# A nanobody against the helices and aromatic edge of CutA

A surface that mixes greasy patches with acidic side chains poses a chemical problem: a binder has to cover the nonpolar parts without stripping water from charges it cannot compensate. The site considered here, on the divalent-cation tolerance protein CutA from Myxococcia, was of this kind, spanning helices, strands and the loops between them.

Target sequence: MSHRVVLCTCPPDVAEGIARQVVEGRIAACVNIVPAVQSVYRWEGKMCADAESLLIIKTTSSRVSELTERLLEIHPYDVPEVIALPIESDVGNARYLQWLTAESEG

Starting nanobody: QVQLVESGGGLVQAGGSLRLSCAASGSISSSFTMGWYRQAPGKQREVVATSTGKGFTNYADSVKGRFTISRDNDKNTVDLQMNNLKPEDTADYYCRAWRYVFKSLEYDYWGQGTQVTVSS

Computed backbone of the complex, before any changes:
Amino acid sequence: MSHRVVLCTCPPDVAEGIARQVVEGRIAACVNIVPAVQSVYRWEGKMCADAESLLIIKTTSSRVSELTERLLEIHPYDVPEVIALPIESDVGNARYLQWLTAESEG
Amino acid sequence: QVQLVESGGGLVQAGGSLRLSCAASGSISSSFTMGWYRQAPGKQREVVATSTGKGFTNYADSVKGRFTISRDNDKNTVDLQMNNLKPEDTADYYCRAWRYVFKSLEYDYWGQGTQVTVSS
């Protein structure tokens, strides 16, 4: 079973709601909320800077597509940041990873 | 241009109920989120409840189980049913409608507010 970290940024006032939705739905086992990050980017030829929250979402590889669809459904942005990173296999705390799998099985 | 008009505020005794209503006087698409915020005297404005055009709702912890937001996209309204009111719910209540384009808050409309006073 492969595990993933999914990163998603959002306005701060919706971060907890999004986090609770995906954990309650058992699409993810855990969400860490970093309450304040500064996002710097270019959009339509302009340099932009925003204060956002960062969601660090832990789930299994099999749930990433459903998680992405749910985030697109509930997220206030029209093009939200939802990107997945692999969690290295066979290292780390095996009991934590086993728990992560069990809590992501809907 | 969109204008938001709140109604339904007033004086109510603790334990009572009120229903706030917000009507938009312009086109509000389902891509807008609508919601209610409140500001008590001397405090910062805080989110109370929000509803996306697809029906996803969020509530502040302090109002969960007591308040219910409902939205009618055909009538361009968002209502807040407030039950089991407490004196700490006393505030000016504001309707908001907003929409992001990419990450930018391009459309952000606020009503003028309606006063809710909860007496003990």
């Amino acid at each position: 079973m492969s595990h993933r970290v999914v990163l998603c940024t959002c306005p701060p006032d919706v971060a907890e709601g999004i986090a609770r939705q995906v954990v309650e739905g058992r699409i993810a086992a855990c969400v860490n909320i970093v309450p304040a990050v500064q996002s710097v980017y270019r959009w339509e030829g302009k340099m932009c800077a925003d204060a956002e929250s960062l969601l660090i979402i832990k789930t299994t590889s099999s749930r990433v597509s459903e998680l992405t669809e749910r985030l697109l459904e509930i997220h206030p942005y029209d093009v939200p940041e939802v990107i997945a990173l692999p969690i290295e296999s066979d290292v780390g705390n095996a009991r934590y990873l086993q728990w992560l799998t069990a809590e992501s099985e809907g | 241009q969109v204008q938001l008009v709140e109604s339904g505020g007033g004086l109510v005794q603790a334990g009572g109920s009120l229903r706030l209503s917000c009507a938009a006087s312009g086109s509000i698409s389902s891509s807008f989120t609508m919601g209610w915020y409140r500001q008590a005297p001397g405090k910062q404005r805080e989110v109370v409840a929000t509803s996306t055009g697809k029906g996803f709702t969020n509530y502040a912890d302090s109002v969960k189980g007591r308040f219910t937001i409902s939205r009618d996209n055909d009538k361009n309204t968002v209502d807040l049913q407030m039950n089991n009111l407490k004196p700490e719910d006393t505030a000016d209540y504001y309707c908001r409608a907003w929409r992001y384009v990419f990450k930018s808050l391009e459309y952000d409309y606020w009503g003028q507010g309606t006063q809710v006073t909860v007496s003990s």

Residues were numbered sequentially along each chain, with no antibody numbering scheme. All structures and binding changes described here were predicted by a computational model, and none was observed experimentally. Each mutant was built on the running best and compared with it. At the outset this was the starting nanobody, which could not be placed reliably on the target.

## CDR2 position 58 and the CDR3 loop

The first mutant carried Asn58Thr, in CDR2, and its predicted binding resembled that of the running best. The new threonine held no lasting contact with the target, so exchanging one small polar side chain for another apparently offered no foothold. It was not kept.

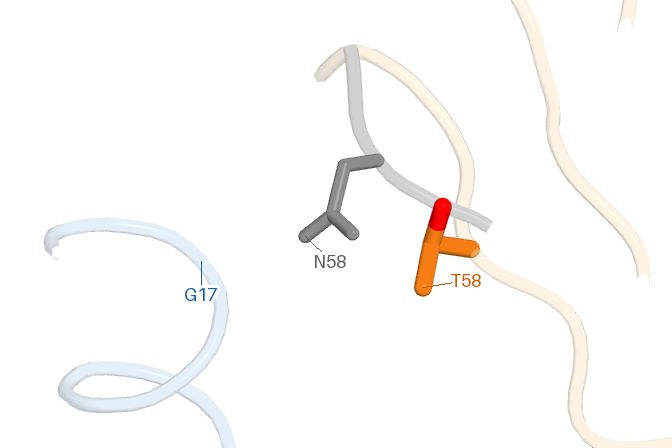
Binder replacement Asn58Thr near target Gly17, with the old side chain gray, the new one orange and target residues blue, as in all close-ups. Only one of the repeated predictions is pictured each time, with dashes for its possible hydrogen bonds; the text goes by what most predictions agree on, which may be fewer bonds.

Ser104Val, in CDR3, gave a better predicted binder. Where the serine design had no dependable placement, the valine rested against target Tyr41 and Trp43. A compact hydrocarbon side chain can cover aromatic rings without burying a hydroxyl, which probably helped to seat the loop. This mutant became the running best.

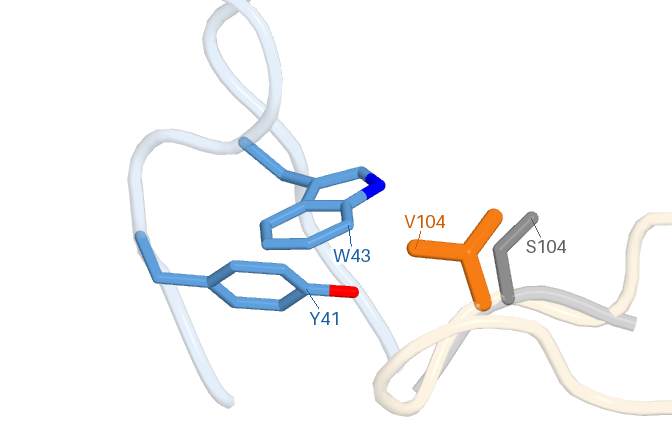
Binder replacement Ser104Val with target Tyr41 and Trp43.

Benchmarked against the running best, the Arg99Leu variant ranked about equally for predicted binding. Neither side chain at this CDR3 position engaged the target consistently, which would explain why removing a charge mattered so little. Arg99 stayed.

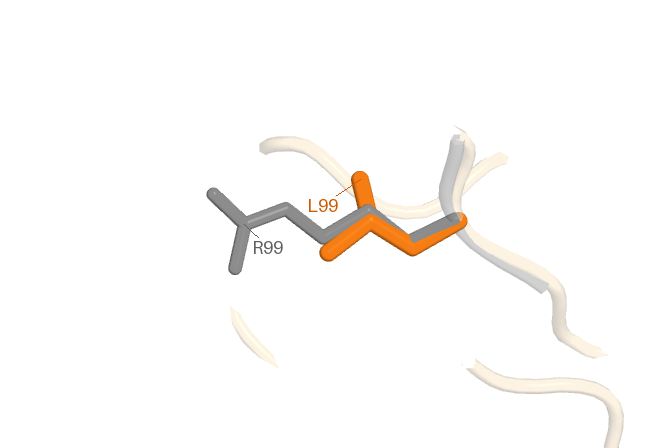
Binder replacement Arg99Leu, with no target residue close enough to be drawn.

Predicted binding after Ser31Leu in CDR1, together with Lys103Arg and Val104Pro in CDR3, was far weaker, and the complex lost its defined arrangement. Binder Ser31 had made no lasting contact. Lys103, however, had lain against target Tyr41 and Tyr77 and formed a salt bridge with target Glu52, while Val104 had covered Tyr41 and Trp43. Arginine keeps the charge but has a broader tip, and proline constrains the backbone. Either could have disturbed the loop, but the effects were not separated, and the mutant was dropped.

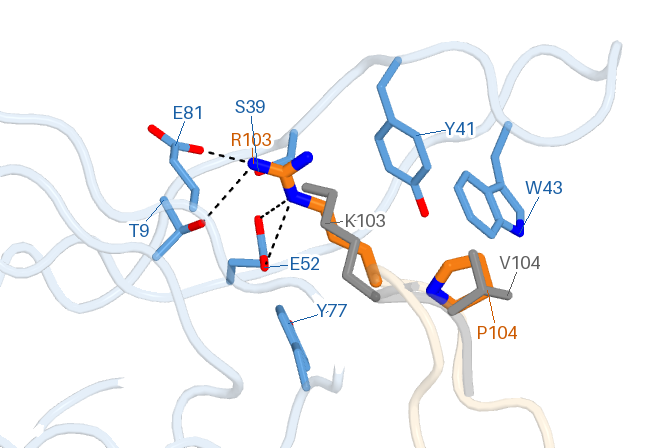
Binder replacements Lys103Arg and Val104Pro with target residues including Tyr41, Trp43, Glu52 and Tyr77.

Predicted binding by the Asn58Leu variant was close to that of the running best. The asparagine had only grazed target Asp13, Val14 and Gly17, whereas the leucine reached Ile74. An unfavorable approach between binder Glu106 and target Glu44 also disappeared. Both changes looked chemically reasonable, yet they brought no clear gain, and the replacement was not adopted.

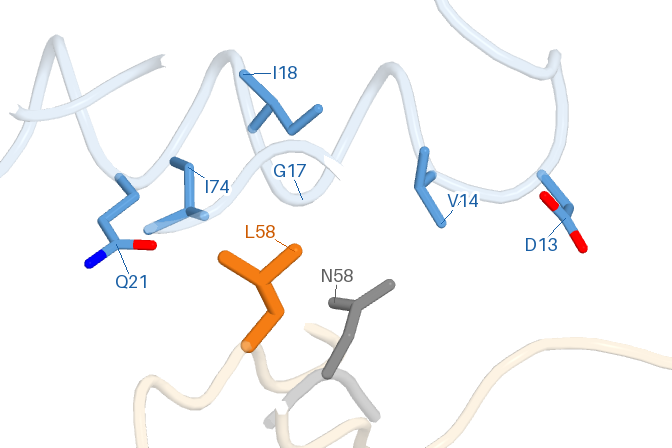
Binder replacement Asn58Leu with target residues including Val14, Gly17 and Ile74.

## Target Tyr41, Trp43 and the neighboring loop

Asn58Ala, Phe102Val and Val104Gly together gave a far worse predicted binder, with no reliable docking. Binder Phe102, in CDR3, had nestled against target Tyr41, Trp43 and Val79, and its backbone had hydrogen-bonded to Asp78 and Val79. Shrinking it while deleting the Val104 side chain removed much of the nonpolar cover for the target's rings. That seemed a likelier cause than the change at the lightly engaged Asn58, although no replacement was isolated. None was retained.

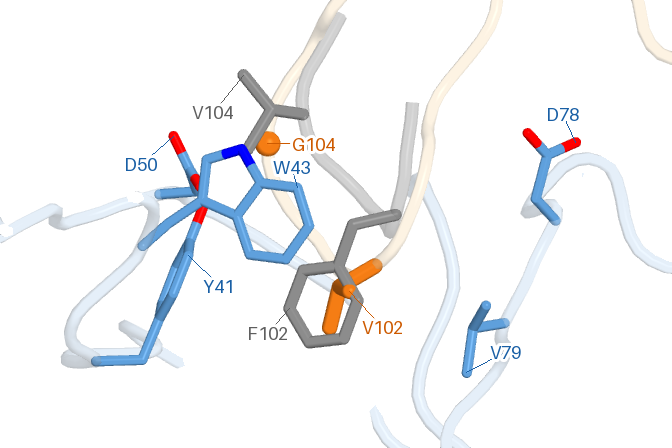
Binder replacements Phe102Val and Val104Gly with target residues including Tyr41, Trp43 and Val79.

Set against the running best, the variant with Phe56Leu and Phe102Ile ranked far lower for predicted binding. It too could not be placed with any certainty. Binder Phe56, in CDR2, had leaned on target Gln21 and Ile74, while Phe102 had occupied the patch around Tyr41 and Trp43. Both new side chains were still hydrophobic, suggesting that ring size or flatness mattered at one or both positions. The phenylalanines stayed.

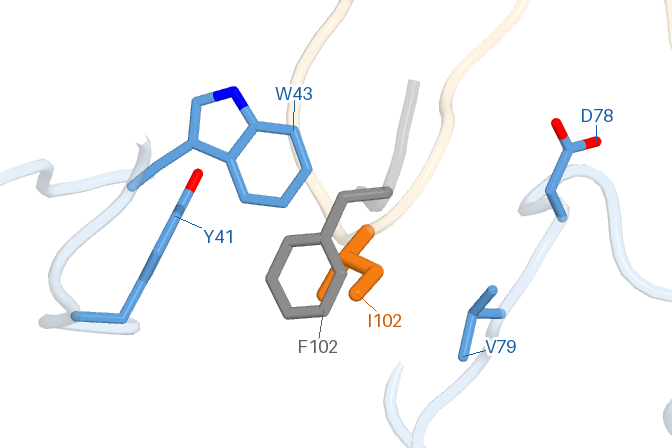
Binder replacement Phe102Ile with target Tyr41, Trp43, Asp78 and Val79.

Predicted binding after Asn58Thr, now on the Val104 background, was about the same. The asparagine's glancing contacts with target Asp13, Val14 and Gly17 gave way to no persistent contact at all. They had evidently contributed little, and the running best was unchanged.

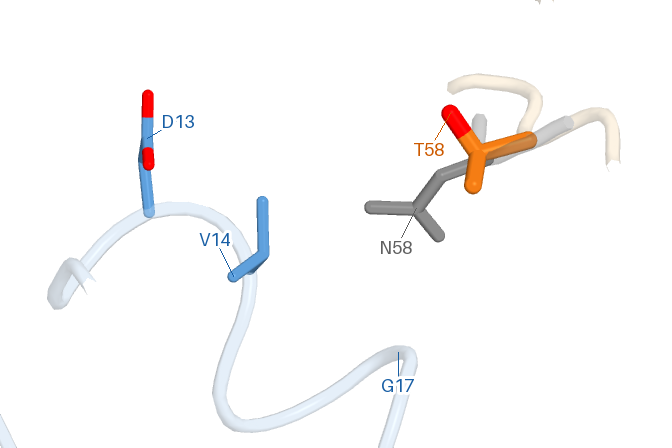
Binder replacement Asn58Thr with target Asp13, Val14 and Gly17.

Predicted binding by the variant combining Phe56Val, Tyr100Phe and Phe102Leu trailed far behind that of the running best, and no dependable complex emerged. This mutant again gave up the rings at binder positions 56 and 102. It also removed the hydroxyl of Tyr100, a CDR3 residue that had sat against target Pro11, Pro76 and Tyr77. Because the previous loss of both rings had been similarly costly, the result said little about that hydroxyl. The mutant was discarded.

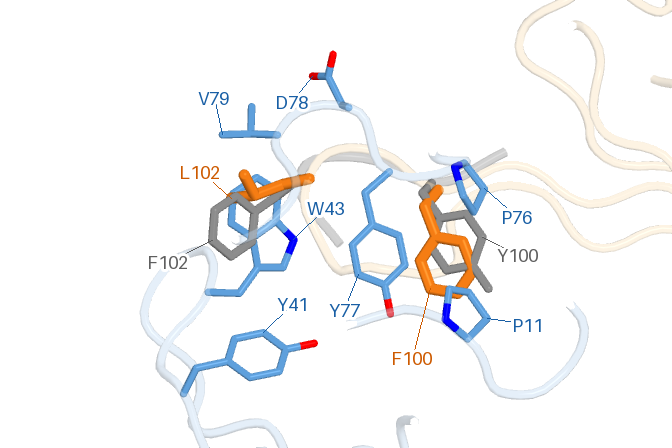
Binder replacements Phe102Leu and Tyr100Phe with target residues including Pro11, Tyr41, Trp43 and Tyr77.

Arg96Tyr, Lys103Leu and Val104Thr, all in CDR3, gave a much worse predicted binder whose position on the target was uncertain. Binder Arg96 had only brushed target Asp13. Leucine at 103 could not reproduce the lysine's salt bridge to target Glu52, and threonine at 104 put a hydroxyl where valine had offered a methyl to Tyr41 and Trp43. Any of these changes could have contributed, and all were rejected.

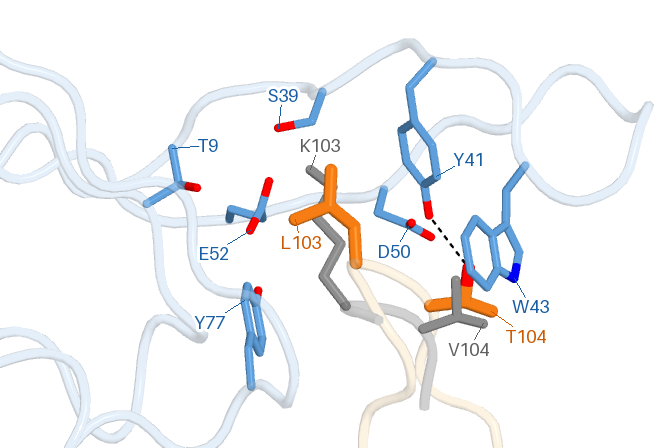
Binder replacements Lys103Leu and Val104Thr with target residues including Tyr41, Trp43, Glu52 and Tyr77.

Compared with the running best, the Val104Tyr variant ranked lower for predicted binding. Tyrosine kept the contact with target Trp43 but lost Tyr41. Nearby, binder Tyr100 came away from target Pro76, and Phe102 lost its backbone hydrogen bond to Val79, although binder Asn58 settled against Gly17. The larger ring probably displaced the loop. Since serine had also been poorer, this position appeared to suit a small nonpolar group, and valine stayed.

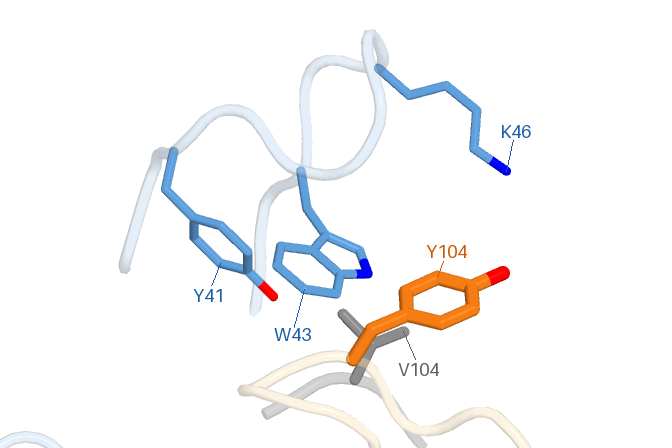
Binder replacement Val104Tyr with target Tyr41, Trp43 and Lys46.

## The target's helical face and Glu44

Predicted binding after Asn58Leu combined with Trp98Phe was stronger. In place of the asparagine's light touch, binder Leu58 lay along target Val14, Gly17 and Gln21, where the glycine leaves room for a side chain to approach the helix. In CDR3, Trp98 had held no lasting contact, and Phe98 just reached target Pro76. Asn58Leu alone had been neutral on this background, so the gain seemed to need Phe98, by itself or in cooperation with the leucine. Both entered the running best.

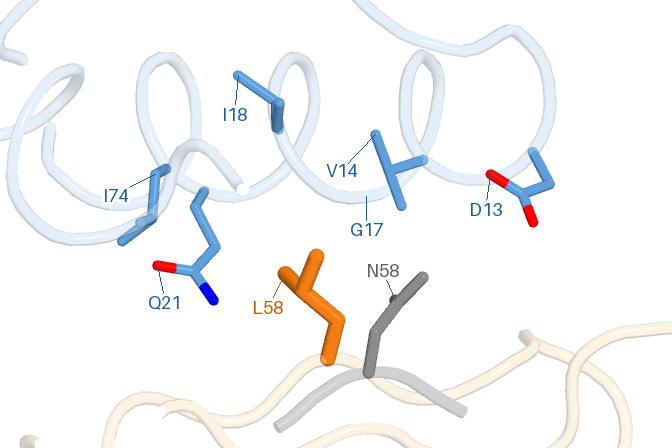
Binder replacement Asn58Leu with target residues including Val14, Gly17, Ile18 and Gln21.

Predicted binding by the Val101Arg variant surpassed that of the running best. This CDR3 valine had only skimmed target Trp43 and Asp78, whereas arginine formed a salt bridge with Glu44, and binder Glu106 no longer sat close to that same acid. Binder Tyr37, in the framework, gained packing and a hydrogen bond with target Asp13, and Leu58 reached Ile18. Better charge matching and this resettling plausibly outweighed the loss of the backbone-to-backbone hydrogen bonds from Phe102 to target Asp78 and Val79. Arg101 was carried forward.

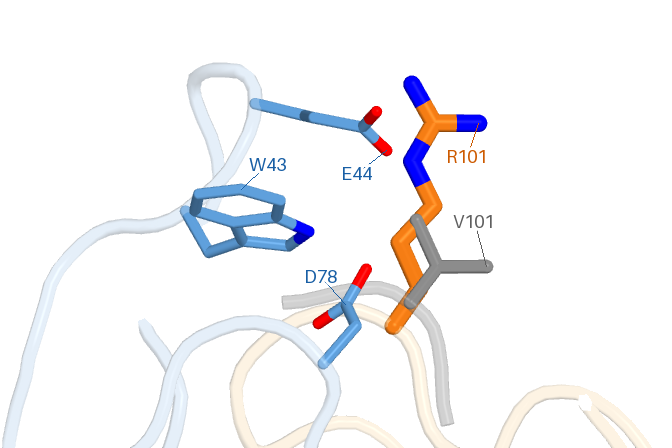
Binder replacement Val101Arg with target Trp43, Glu44 and Asp78.

Leu58Asn with Val104Thr gave a far worse predicted binder. Leu58 had by then covered target Val14, Gly17, Ile18 and Ile74, but the asparagine merely grazed Gly17. Threonine, although close to valine in shape, loosened the contact with target Trp43. Binder Tyr37 and Val47 also stopped packing against target Asp13, and binder Lys64 approached the like-charged target Arg20. Making two nonpolar contact points polar was the likely problem, though their shares were unknown. Neither replacement was kept.

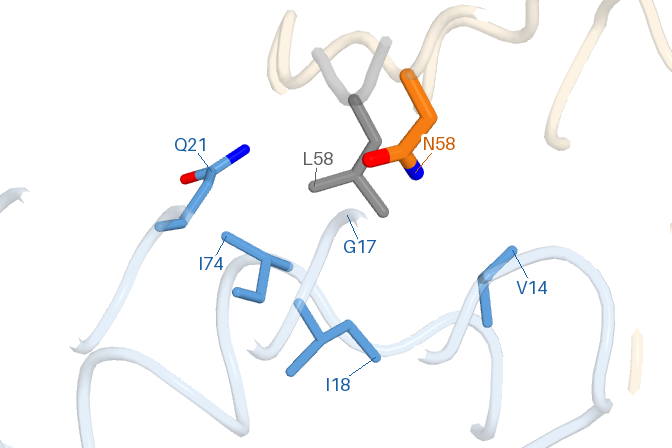
Binder replacement Leu58Asn with target residues including Val14, Gly17, Ile18 and Ile74.

Benchmarked against the running best, the variant with Phe56Tyr, Thr57Pro and Glu106Leu ranked higher for predicted binding. Binder Phe56 had rested on target Glu73 and Ile74. Tyr56 lay against Gln21 instead and hydrogen-bonded to it through the binder's backbone, rather than through the new hydroxyl. Binder Thr52 gained a hydrogen bond to the Glu73 backbone and contact with Ile74, and Leu58 reached Gln21, while Val47 left target Asp13.

Pro57, like the threonine before it, only brushed target Gln21, and neither residue at binder position 106 made a lasting contact. Proline may have stiffened CDR2, and removing a glutamate may have suited the acidic target, but no replacement could be credited individually. All three joined the running best.

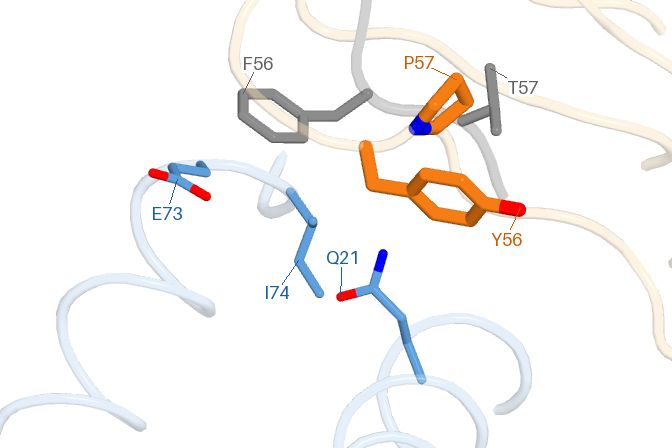
Binder replacements Phe56Tyr and Thr57Pro with target Gln21, Glu73 and Ile74.

## Target Tyr77 and the surfaces on either side

Predicted binding after Tyr100Trp was far weaker. Tryptophan touched the same target residues as tyrosine, Pro11, Pro76 and Tyr77, so the local contacts did not explain the loss. Elsewhere, binder Phe98 left target Pro76, Val104 left Tyr41, and Tyr56 shifted its packing from Gln21 to Ile74. The bulkier ring may have pushed its neighbors out of position. Tyr100 was retained.

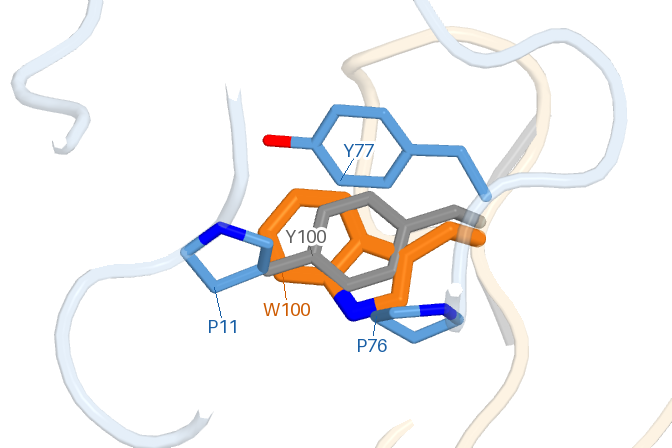
Binder replacement Tyr100Trp with target Pro11, Pro76 and Tyr77.

Predicted binding by the Lys103His variant trailed that of the running best. Lysine had run past target Tyr41 and Tyr77 to hydrogen-bond with Thr9 and form salt bridges with Glu52 and Glu81. Histidine kept the Tyr77 contact and hydrogen-bonded to Glu52 and the Val79 backbone, but made no salt bridge. Binder Pro57 gained a backbone hydrogen bond to target Gln21, while Tyr56, Phe98 and Arg101 lost packing. A shorter, mostly neutral side chain was probably a poor substitute between these acids, and lysine stayed.

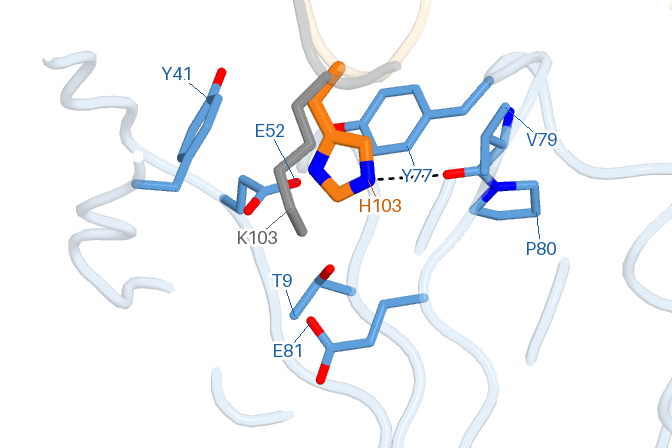
Binder replacement Lys103His with target residues including Thr9, Glu52, Tyr77 and Glu81.

Thr52Asn in CDR2 with Arg101Gly gave a much worse predicted binder. Binder Asn52 preserved the hydrogen bond to the target Glu73 backbone but lost the threonine's contact with Ile74. Arg101, which in this background lay against target Trp43, gave way to a glycine offering only a backbone hydrogen bond to Asp78. Binder Leu58 also left Ile74, and Tyr56 moved its packing from Gln21 toward Glu73 and Ile74. Relief of a repulsion between binder Asp61 and target Glu24 did not compensate. Lost packing and a floppier CDR3 were both plausible causes, and the pair was dropped.

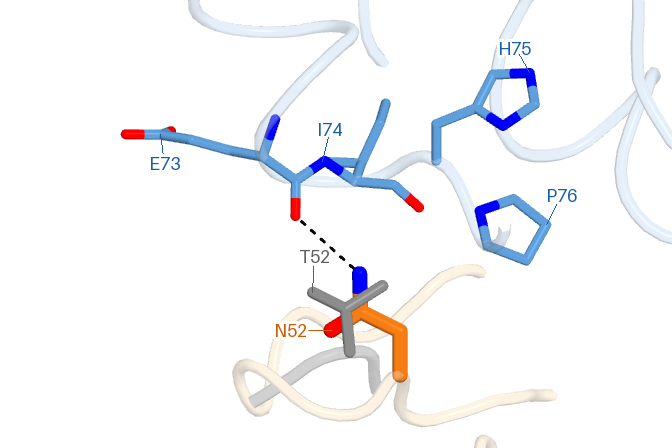
Binder replacement Thr52Asn with target Glu73, Ile74, His75 and Pro76.

## The assembled interface

The best design overall carried Phe56Tyr, Thr57Pro, Asn58Leu, Trp98Phe, Val101Arg, Ser104Val and Glu106Leu. Its predicted binding was far better than that of the starting nanobody, and its modelled interface was well defined.

Final nanobody: QVQLVESGGGLVQAGGSLRLSCAASGSISSSFTMGWYRQAPGKQREVVATSTGKGYPLYADSVKGRFTISRDNDKNTVDLQMNNLKPEDTADYYCRAFRYRFKVLLYDYWGQGTQVTVSS

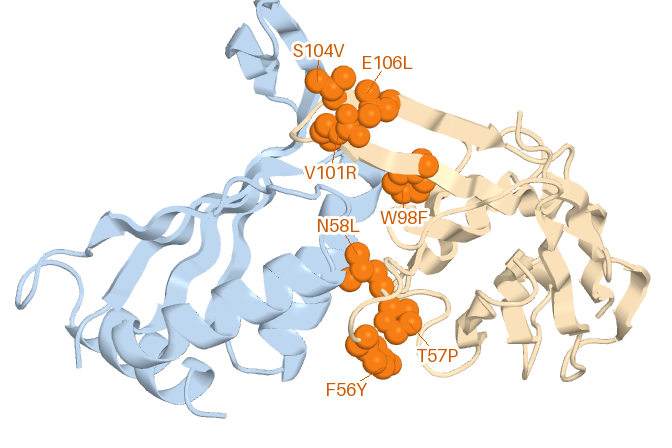
The whole final complex, with the target pale blue, the binder pale orange and side chains that differ from the start as orange spheres.

## What the target wanted from a binder

The predictions favored a closely fitted CDR3. Single replacements supported a small nonpolar valine at binder position 104 against target Tyr41 and Trp43, a long cationic lysine at 103 reaching Glu52 and Glu81, and tyrosine over tryptophan at 100. Arginine was preferred to valine at 101, although the final model showed it against target Trp43 without the earlier Glu44 salt bridge. Phe102 and Phe98 completed the nonpolar surface, but were only ever changed alongside other positions.

On the helical face, the favored combination placed binder Leu58 against target Ile18, Gln21 and Ile74, an aromatic residue at 56, and Thr52 beside Glu73 and Ile74. Around this patch, binder Tyr37 and Arg96 engaged target Asp13, binder Asp61 paired with Arg20, and binder Lys64 paired with Glu24. These polar contacts were not tested individually.

The predictions argued against larger rings at binder positions 100 and 104 and against losing the long, charged side chain at 103. They also disfavored combinations that removed the rings at 56 and 102, made both 58 and 104 polar, or gave up Thr52 and Arg101 together.